We began with an 89-residue helical minibinder, modelled against a VRR-NUC domain-containing protein from Bacillota.

The target: MSESNLQTKCLKYLKSQHIYAVNIYGSGRTGKGTPDVLSCINGKFVAFEFKVGNNQMQPDQVIHKKRIEDSGGKHYTPRSIEEFKQIINQLKG

The starting design: MSKEDELILDAIEMYMRLKRRNPHLSKGEIMKRMMNPESPEYREMARAVGGKAPLSPEEFAKIIAIAAYMVALSPSAEEAFREYKRRFQ

Predicted structure:
Amino acid sequence: MSESNLQTKCLKYLKSQHIYAVNIYGSGRTGKGTPDVLSCINGKFVAFEFKVGNNQMQPDQVIHKKRIEDSGGKHYTPRSIEEFKQIINQLKG
Amino acid sequence: MSKEDELILDAIEMYMRLKRRNPHLSKGEIMKRMMNPESPEYREMARAVGGKAPLSPEEFAKIIAIAAYMVALSPSAEEAFREYKRRFQ
Repeated sequence: MSESNLQTKCLKYLKSQHIYAVNIYGSGRTGKGTPDVLSCINGKFVAFEFKVGNNQMQPDQVIHKKRIEDSGGKHYTPRSIEEFKQIINQLKG
Repeated sequence: MSKEDELILDAIEMYMRLKRRNPHLSKGEIMKRMMNPESPEYREMARAVGGKAPLSPEEFAKIIAIAAYMVALSPSAEEAFREYKRRFQ
């Protein structure tokens, strides 16, 4: 499964759960290291960076994670739809 | 500068106005209200932005999300505004 395929499945899941989410990857406006998806879940600003296999976050992605978390948001790197659903259930509940 | 960039700057400026009106609210609380379609703050933004350009609900949501992200990355909304304006003038 590619990262793009995982992202698509996760976005469909969020839509099925009536959760607001935006794919901002490739916009060019937010700079290097920008997460793939932004959402607001249970009143929290939440970012997702999708990874498959042994792919790791790049240094700039790690910096963005820290900035998001320092601002009171949440940042996750789900590697499967199952992991993603578990994260969403924890955030909702 | 594109029309979308102008709208993103307007959204960041709206954040600054909302923060000044609500000095006790955290950055996260302001951003939550701006991103919530059922909030008065979102409706205020939609009126201001909608009067300048016809946008689909999806396009409007993208504008708000990008603005909220730029504010989250910056030490302050004022710095986010200046940096975005400089970059996309």

Every structure and binding change here was predicted by computation, and none was observed in an experiment.

The binder's fourth helix lay across the target. Its Ala61, Lys62 and Ala65 covered target Tyr20 and Val22, while its Tyr69 reached into a largely nonpolar patch around target Leu38, Phe45 and Ile68. From helix 2, Met35 touched target Tyr20 and Phe45. On a target loop, Arg29 formed salt bridges with Glu4 and Asp5 of binder helix 1, and also met Tyr84, Arg87 and Phe88 of helix 5.

Each trial mutated the best binder so far, which I'll call the incumbent.

## Trial 1: Y69L/A72V/Y84M

The Y69L/A72V/Y84M variant was predicted to bind about as tightly as the starting design, which stayed on. Leu69 kept only target Ile24 from the tyrosine's broad patch, and Met84 lost the hydrogen bond to target Arg29. Val72 traded a backbone hydrogen bond to target Ser71 for packing against Ile68 and Ser71, perhaps offsetting those losses.

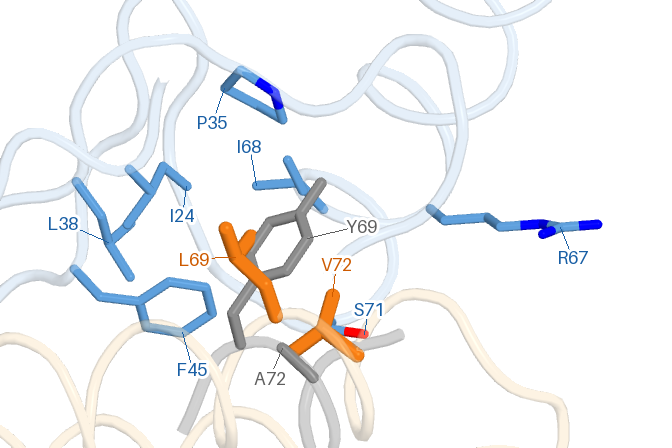
Y69L and A72V near target Ile24, Phe45, Ile68 and Ser71, with old side chains gray, new ones orange and target residues blue. In every panel, a dashed line is a polar contact in that particular model; only those that persist from model to model count as bonds in the text.

## Trial 2: D5A/A65L/A72R

D5A/A65L/A72R was expected to weaken binding. It removed an acid paired with target Arg29 and enlarged the alanines facing target Val22 and Ser71. The variant could not be placed reliably, and we cannot blame any one mutation.

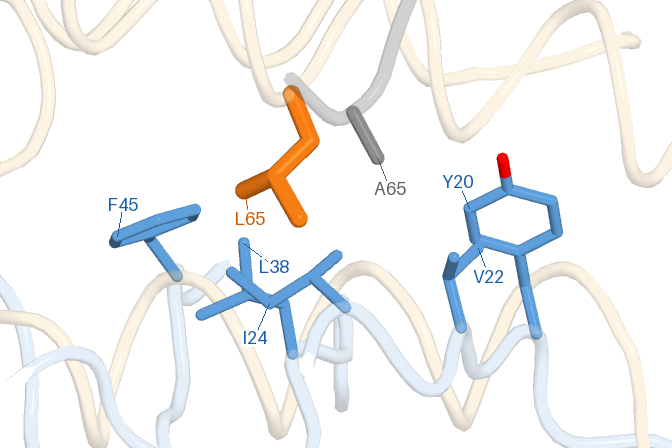
A65L laid onto the incumbent's pose, near target Tyr20, Val22, Leu38 and Phe45.

## Trial 3: I8E

The modelled complex with the I8E variant held together less tightly than the incumbent's. Ile8, on helix 1, had only grazed target Arg29. A glutamate could in principle pair with that arginine, but no dependable structure emerged, leaving the loss unexplained.

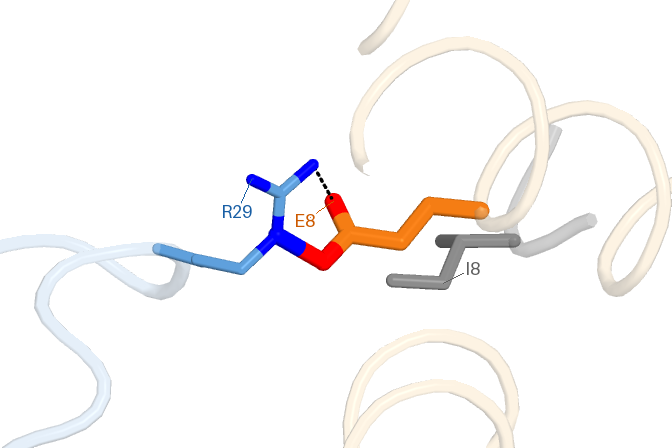
I8E beside target Arg29.

## Trial 4: F88W

The F88W variant came out about level with the incumbent in predicted affinity and was not kept. The larger ring on helix 5 still lay against target Arg29 and also reached Gly28, apparently to little effect.

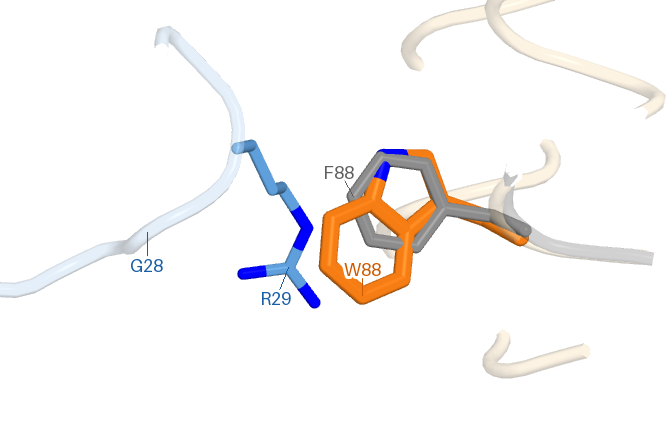
F88W beside target Gly28 and Arg29.

## Trial 5: I8Q/M70E

I8Q/M70E was expected to leave binding much as it was, so the incumbent stood. Gln8 settled against target Arg29, while Glu70 merely skimmed the loop where methionine had rested on target Thr30. Binder Ile66 and Tyr69 also lost contacts, so gains and losses may have cancelled.

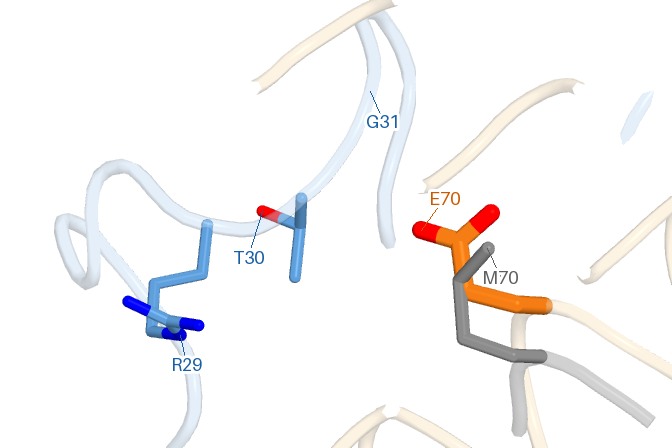
M70E near target Arg29, Thr30 and Gly31.

## Trial 6: A72G

The complex with the A72G variant was computed to be weaker, and its geometry was uncertain. Ala72 had hydrogen-bonded to target Ser71 through its backbone. Glycine has the same backbone atoms, but its flexibility may have unsettled this part of helix 4.

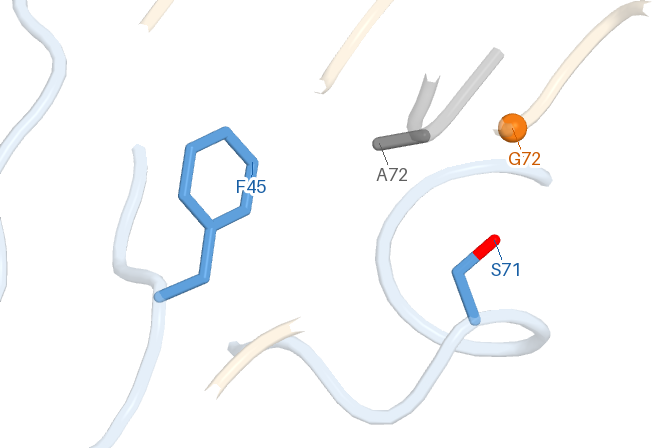
A72G laid onto the incumbent's pose, near target Phe45 and Ser71.

## Trial 7: M14E/K27D/I64V

The M14E/K27D/I64V variant was predicted to bind less tightly than the incumbent. Binder Met14 and Ile64 had made no lasting target contact, and Lys27 had only brushed target Ser71. With no trustworthy pose, added negative charge and disturbed packing within the binder both remained guesses.

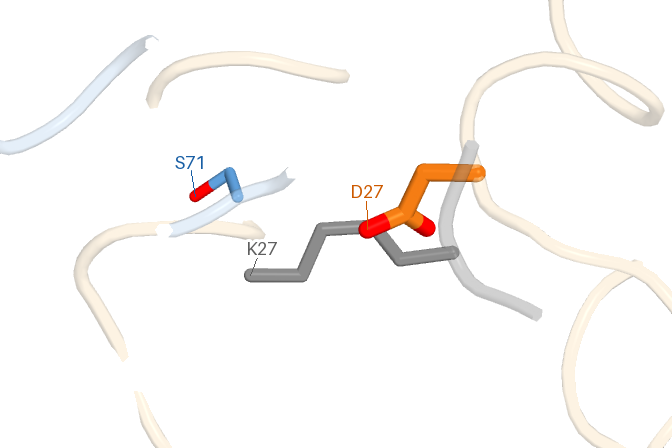
K27D laid onto the incumbent's pose, near target Ser71.

## Trial 8: S26K

S26K was expected to improve binding, and the variant became the incumbent. Neither serine nor lysine at this binder loop position touched the target consistently, so the contacts did not explain the gain.

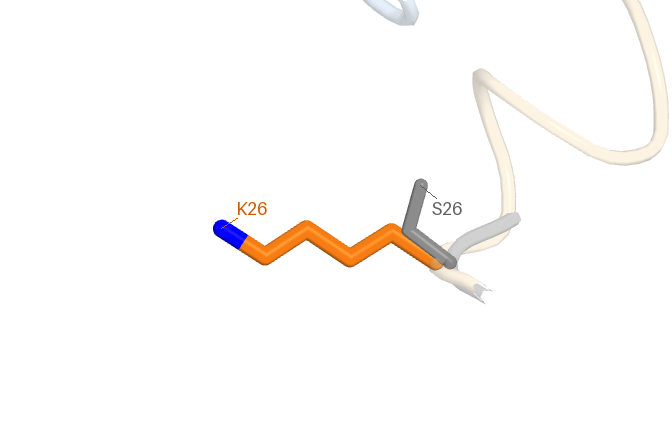
S26K, with the old binder laid onto the new pose and no target residue near enough to draw.

## Trial 9: N36L

The modelled complex with the N36L variant was about as tight as the incumbent's, and the mutation was dropped. Asn36, in a binder loop, had lacked a steady partner, and leucine only just reached target Tyr20. Binder Lys62 also picked up target Ile24, without evident benefit.

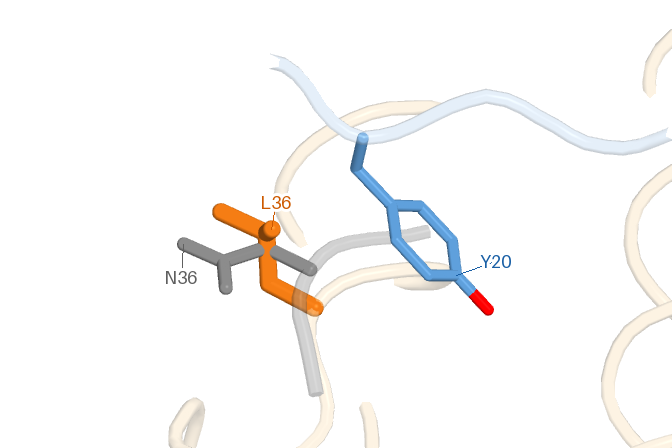
N36L near target Tyr20.

## Trial 10: E4R

The E4R variant was predicted to bind far less tightly. Glu4 had leaned on target Arg29 and formed a salt bridge with it. Reversing the charge probably turned attraction into repulsion, although there was no reliable structure to confirm it.

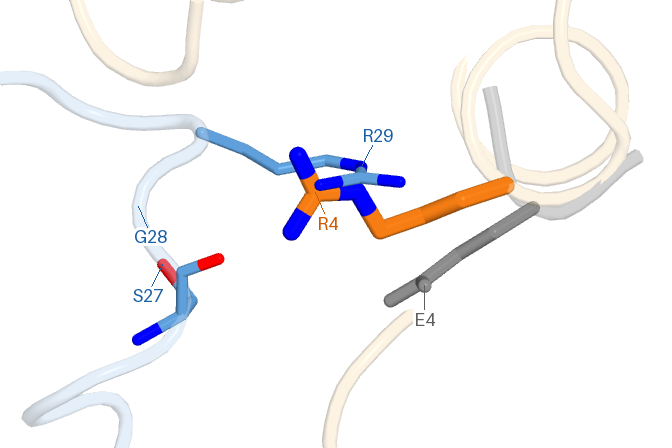
E4R laid onto the incumbent's pose, near target Ser27, Gly28 and Arg29.

## Trial 11: A65L/Y69L

A65L/Y69L was expected to improve binding greatly, and both mutations joined S26K in the incumbent. Where Ala65 had touched only target Val22, Leu65 also reached Tyr20, Leu38, Ser39 and Phe45. One helical turn along, Leu69 gave up target Ile24, Thr30 and the hydrogen bond to His64, but kept Pro35, Leu38, Phe45 and Ile68. Elsewhere, binder Met35 gained target Cys40, and binder Glu58 gained packing and a backbone hydrogen bond with target Tyr20.

Remember that each leucine had appeared before, in other company, without a gain. Growing one side chain while shrinking its neighbour may have let helix 4 fit the target's nonpolar strands more evenly, but neither mutation was tested alone.

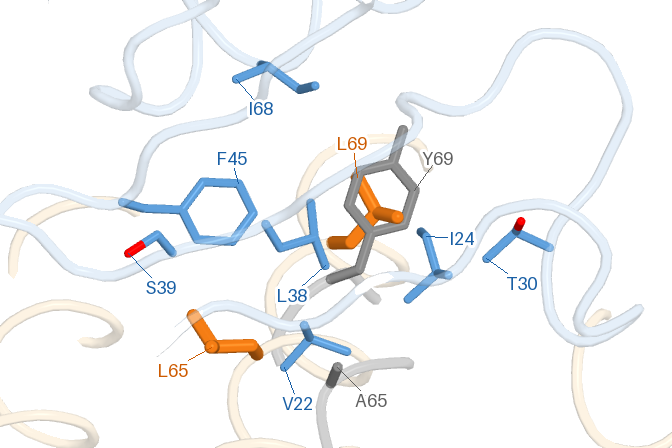
A65L and Y69L among target Val22, Leu38, Ser39, Phe45 and Ile68.

## Trial 12: M31F

The complex with the M31F variant was computed to be far weaker than the new incumbent's. Met31, on helix 2, had made only glancing contact with target Ser71. The rigid ring may not have fitted these particular surroundings, but the variant's placement was too uncertain to tell.

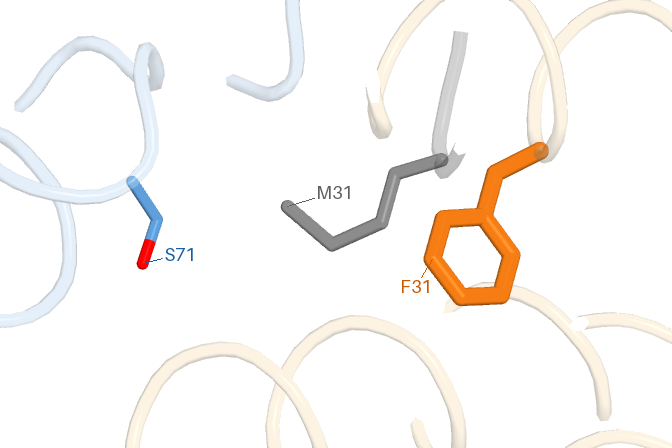
M31F near target Ser71.

## Trial 13: L65Y

The L65Y variant fell far below the incumbent in predicted affinity and found no convincing pose. Leu65 had nestled among target Tyr20, Val22, Leu38, Ser39 and Phe45. Tyrosine, longer and tipped with a polar hydroxyl, was plausibly too much for that space.

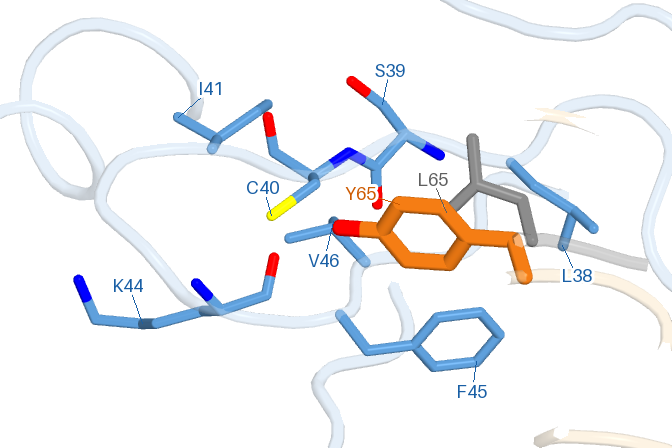
L65Y laid onto the incumbent's pose, near target Leu38, Ser39, Cys40 and Phe45.

## Trial 14: M31I/L65V

M31I/L65V was expected to weaken binding sharply. Ile31 grazed target Ser71 just as methionine had, but Val65 retained only target Leu38. Binder Glu58, Ile66 and Leu69 also lost interactions, though Arg87 gained a hydrogen bond to the backbone of target Thr30. The contacts suggested that valine was too short, without clearing M31I of a part.

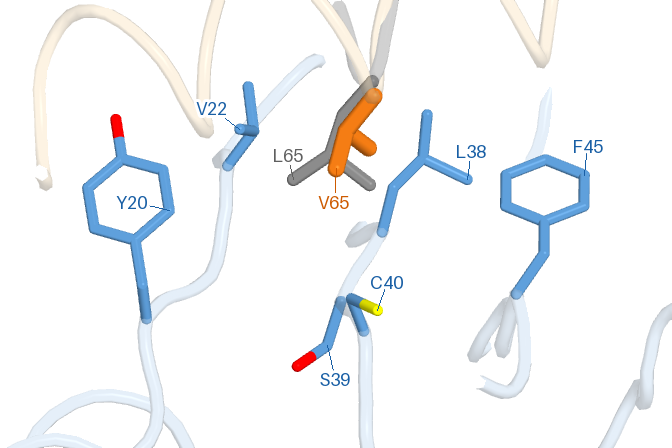
L65V among target Tyr20, Val22, Leu38 and Phe45.

## Trial 15: L69I

The modelled complex with the L69I variant was far less tight. Ile69 still met target Leu38, Phe45 and Ile68 but lost Pro35, and binder Ile66 came away from target Ile24. That was a large penalty for moving a methyl group. Branching next to the backbone may have changed how the helix seated.

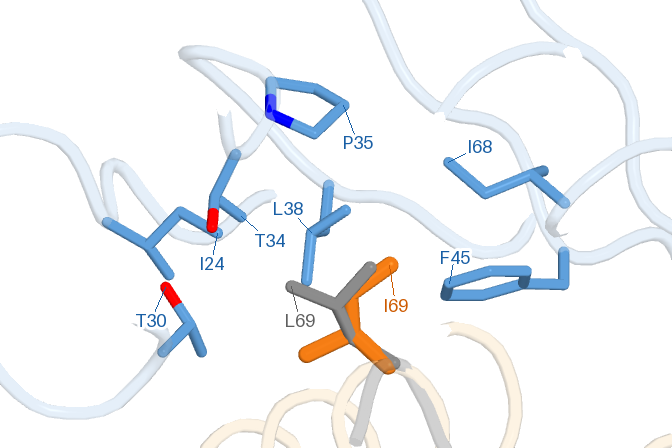
L69I among target Ile24, Pro35, Leu38, Phe45 and Ile68.

## Trial 16: A68N

The A68N variant was predicted to bind more tightly, and it took over as incumbent. Both alanine and asparagine at this helix 4 position rested against target Phe45. The larger side chain may have fitted more closely, but no new partner accounted for the gain.

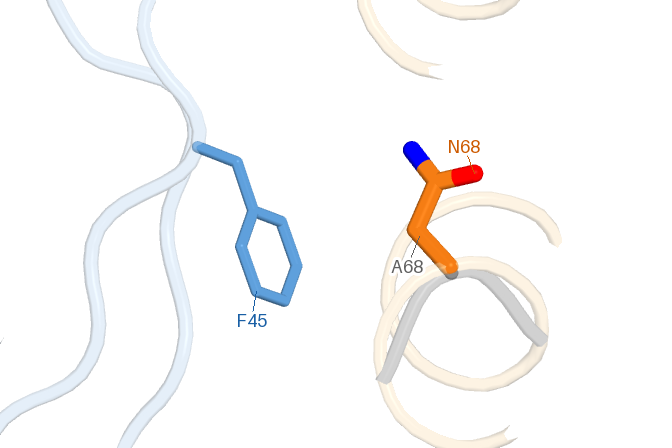
A68N beside target Phe45.

## Trial 17: M31F/A72I/R87K

M31F/A72I/R87K was expected to improve binding, and all three were carried forward. Binder Met31 by now touched target Phe45, and Phe31 extended that to Cys40 and Lys44. Ala72 had scarcely reached target Arg67 and Ser71, whereas Ile72 pressed against both, along with Phe45 and Ile68. Lys87 lost the arginine's hydrogen bond to the backbone of target Arg29. Among other shifts, binder Lys62 moved away from the like charge of Arg29, and binder Leu65 exchanged target Tyr20 for Ala21.

Notice that M31F alone had fared very badly. Binder Asn68 or Ile72 may have helped accommodate the ring, but we cannot divide the credit.

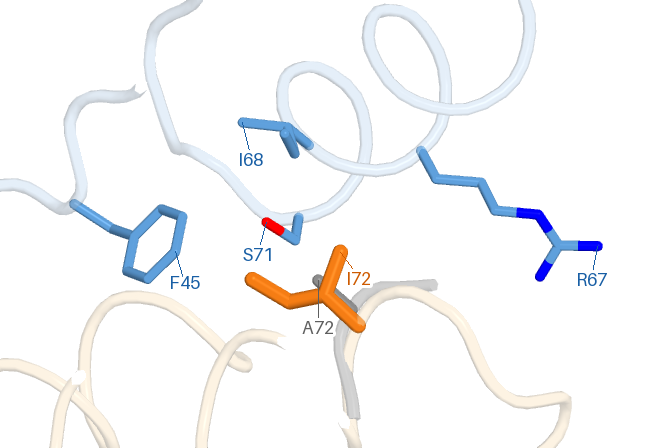
A72I among target Phe45, Arg67, Ile68 and Ser71.

## Trial 18: K27V/M70F

The complex with the K27V/M70F variant was computed to be weaker than the incumbent's. Val27 hardly reached target Ser71, where lysine had rested, and Phe70 lost methionine's contact with target Thr30. Binder Lys26 and Leu69 gained contacts, but Glu4 and Asp5 both lost their salt bridges to target Arg29, suggesting that the binder had shifted off that loop.

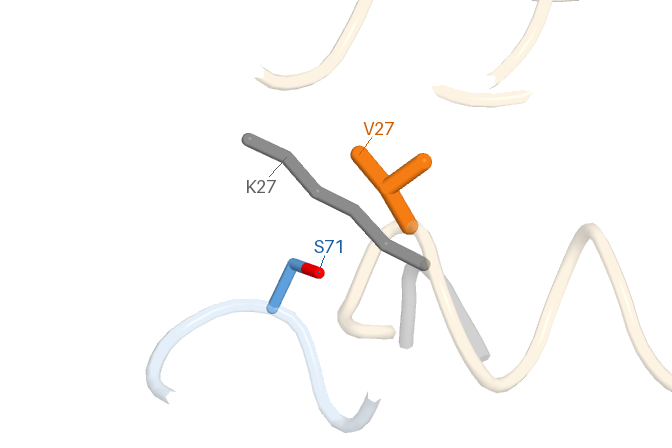
K27V near target Ser71.

## The final design and what the target wanted

The best design came from trial 17 and carried S26K/M31F/A65L/A68N/Y69L/A72I/R87K. It was predicted to bind far more tightly than the start, with a confidently modelled interface.

Its sequence: MSKEDELILDAIEMYMRLKRRNPHLKKGEIFKRMMNPESPEYREMARAVGGKAPLSPEEFAKIILIANLMVILSPSAEEAFREYKRKFQ

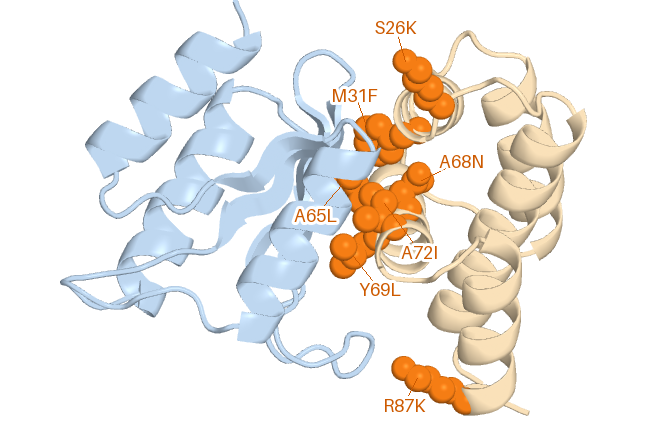
The final complex, with the target pale blue, the binder pale orange and the side chains that differ from the start as orange spheres.

So what did the predictions favor? Above all, they favored a closely fitted nonpolar face on helix 4, covering target Val22, Leu38 and Phe45. Leucines at binder positions 65 and 69 together gave the largest step. Around them, the preferred design had Asn68 against target Phe45 and, as part of a joint change, Phe31 on the target's strands and Ile72 against its helix. Binder Lys26 helped for reasons the contacts did not reveal. At target Arg29, the predictions favored keeping the binder's acidic Glu4, and probably Asp5 as well.

They argued against arginine at binder position 4, glutamate at 8, tyrosine and probably valine at 65, isoleucine at 69 and glycine at 72. Extra bulk at the rim, at 36 or 88, bought nothing, and Phe31 was tolerated only alongside other changes. At the centre of this interface, the predictions favored hydrophobic side chains whose length and branching suited both the target and their neighbours.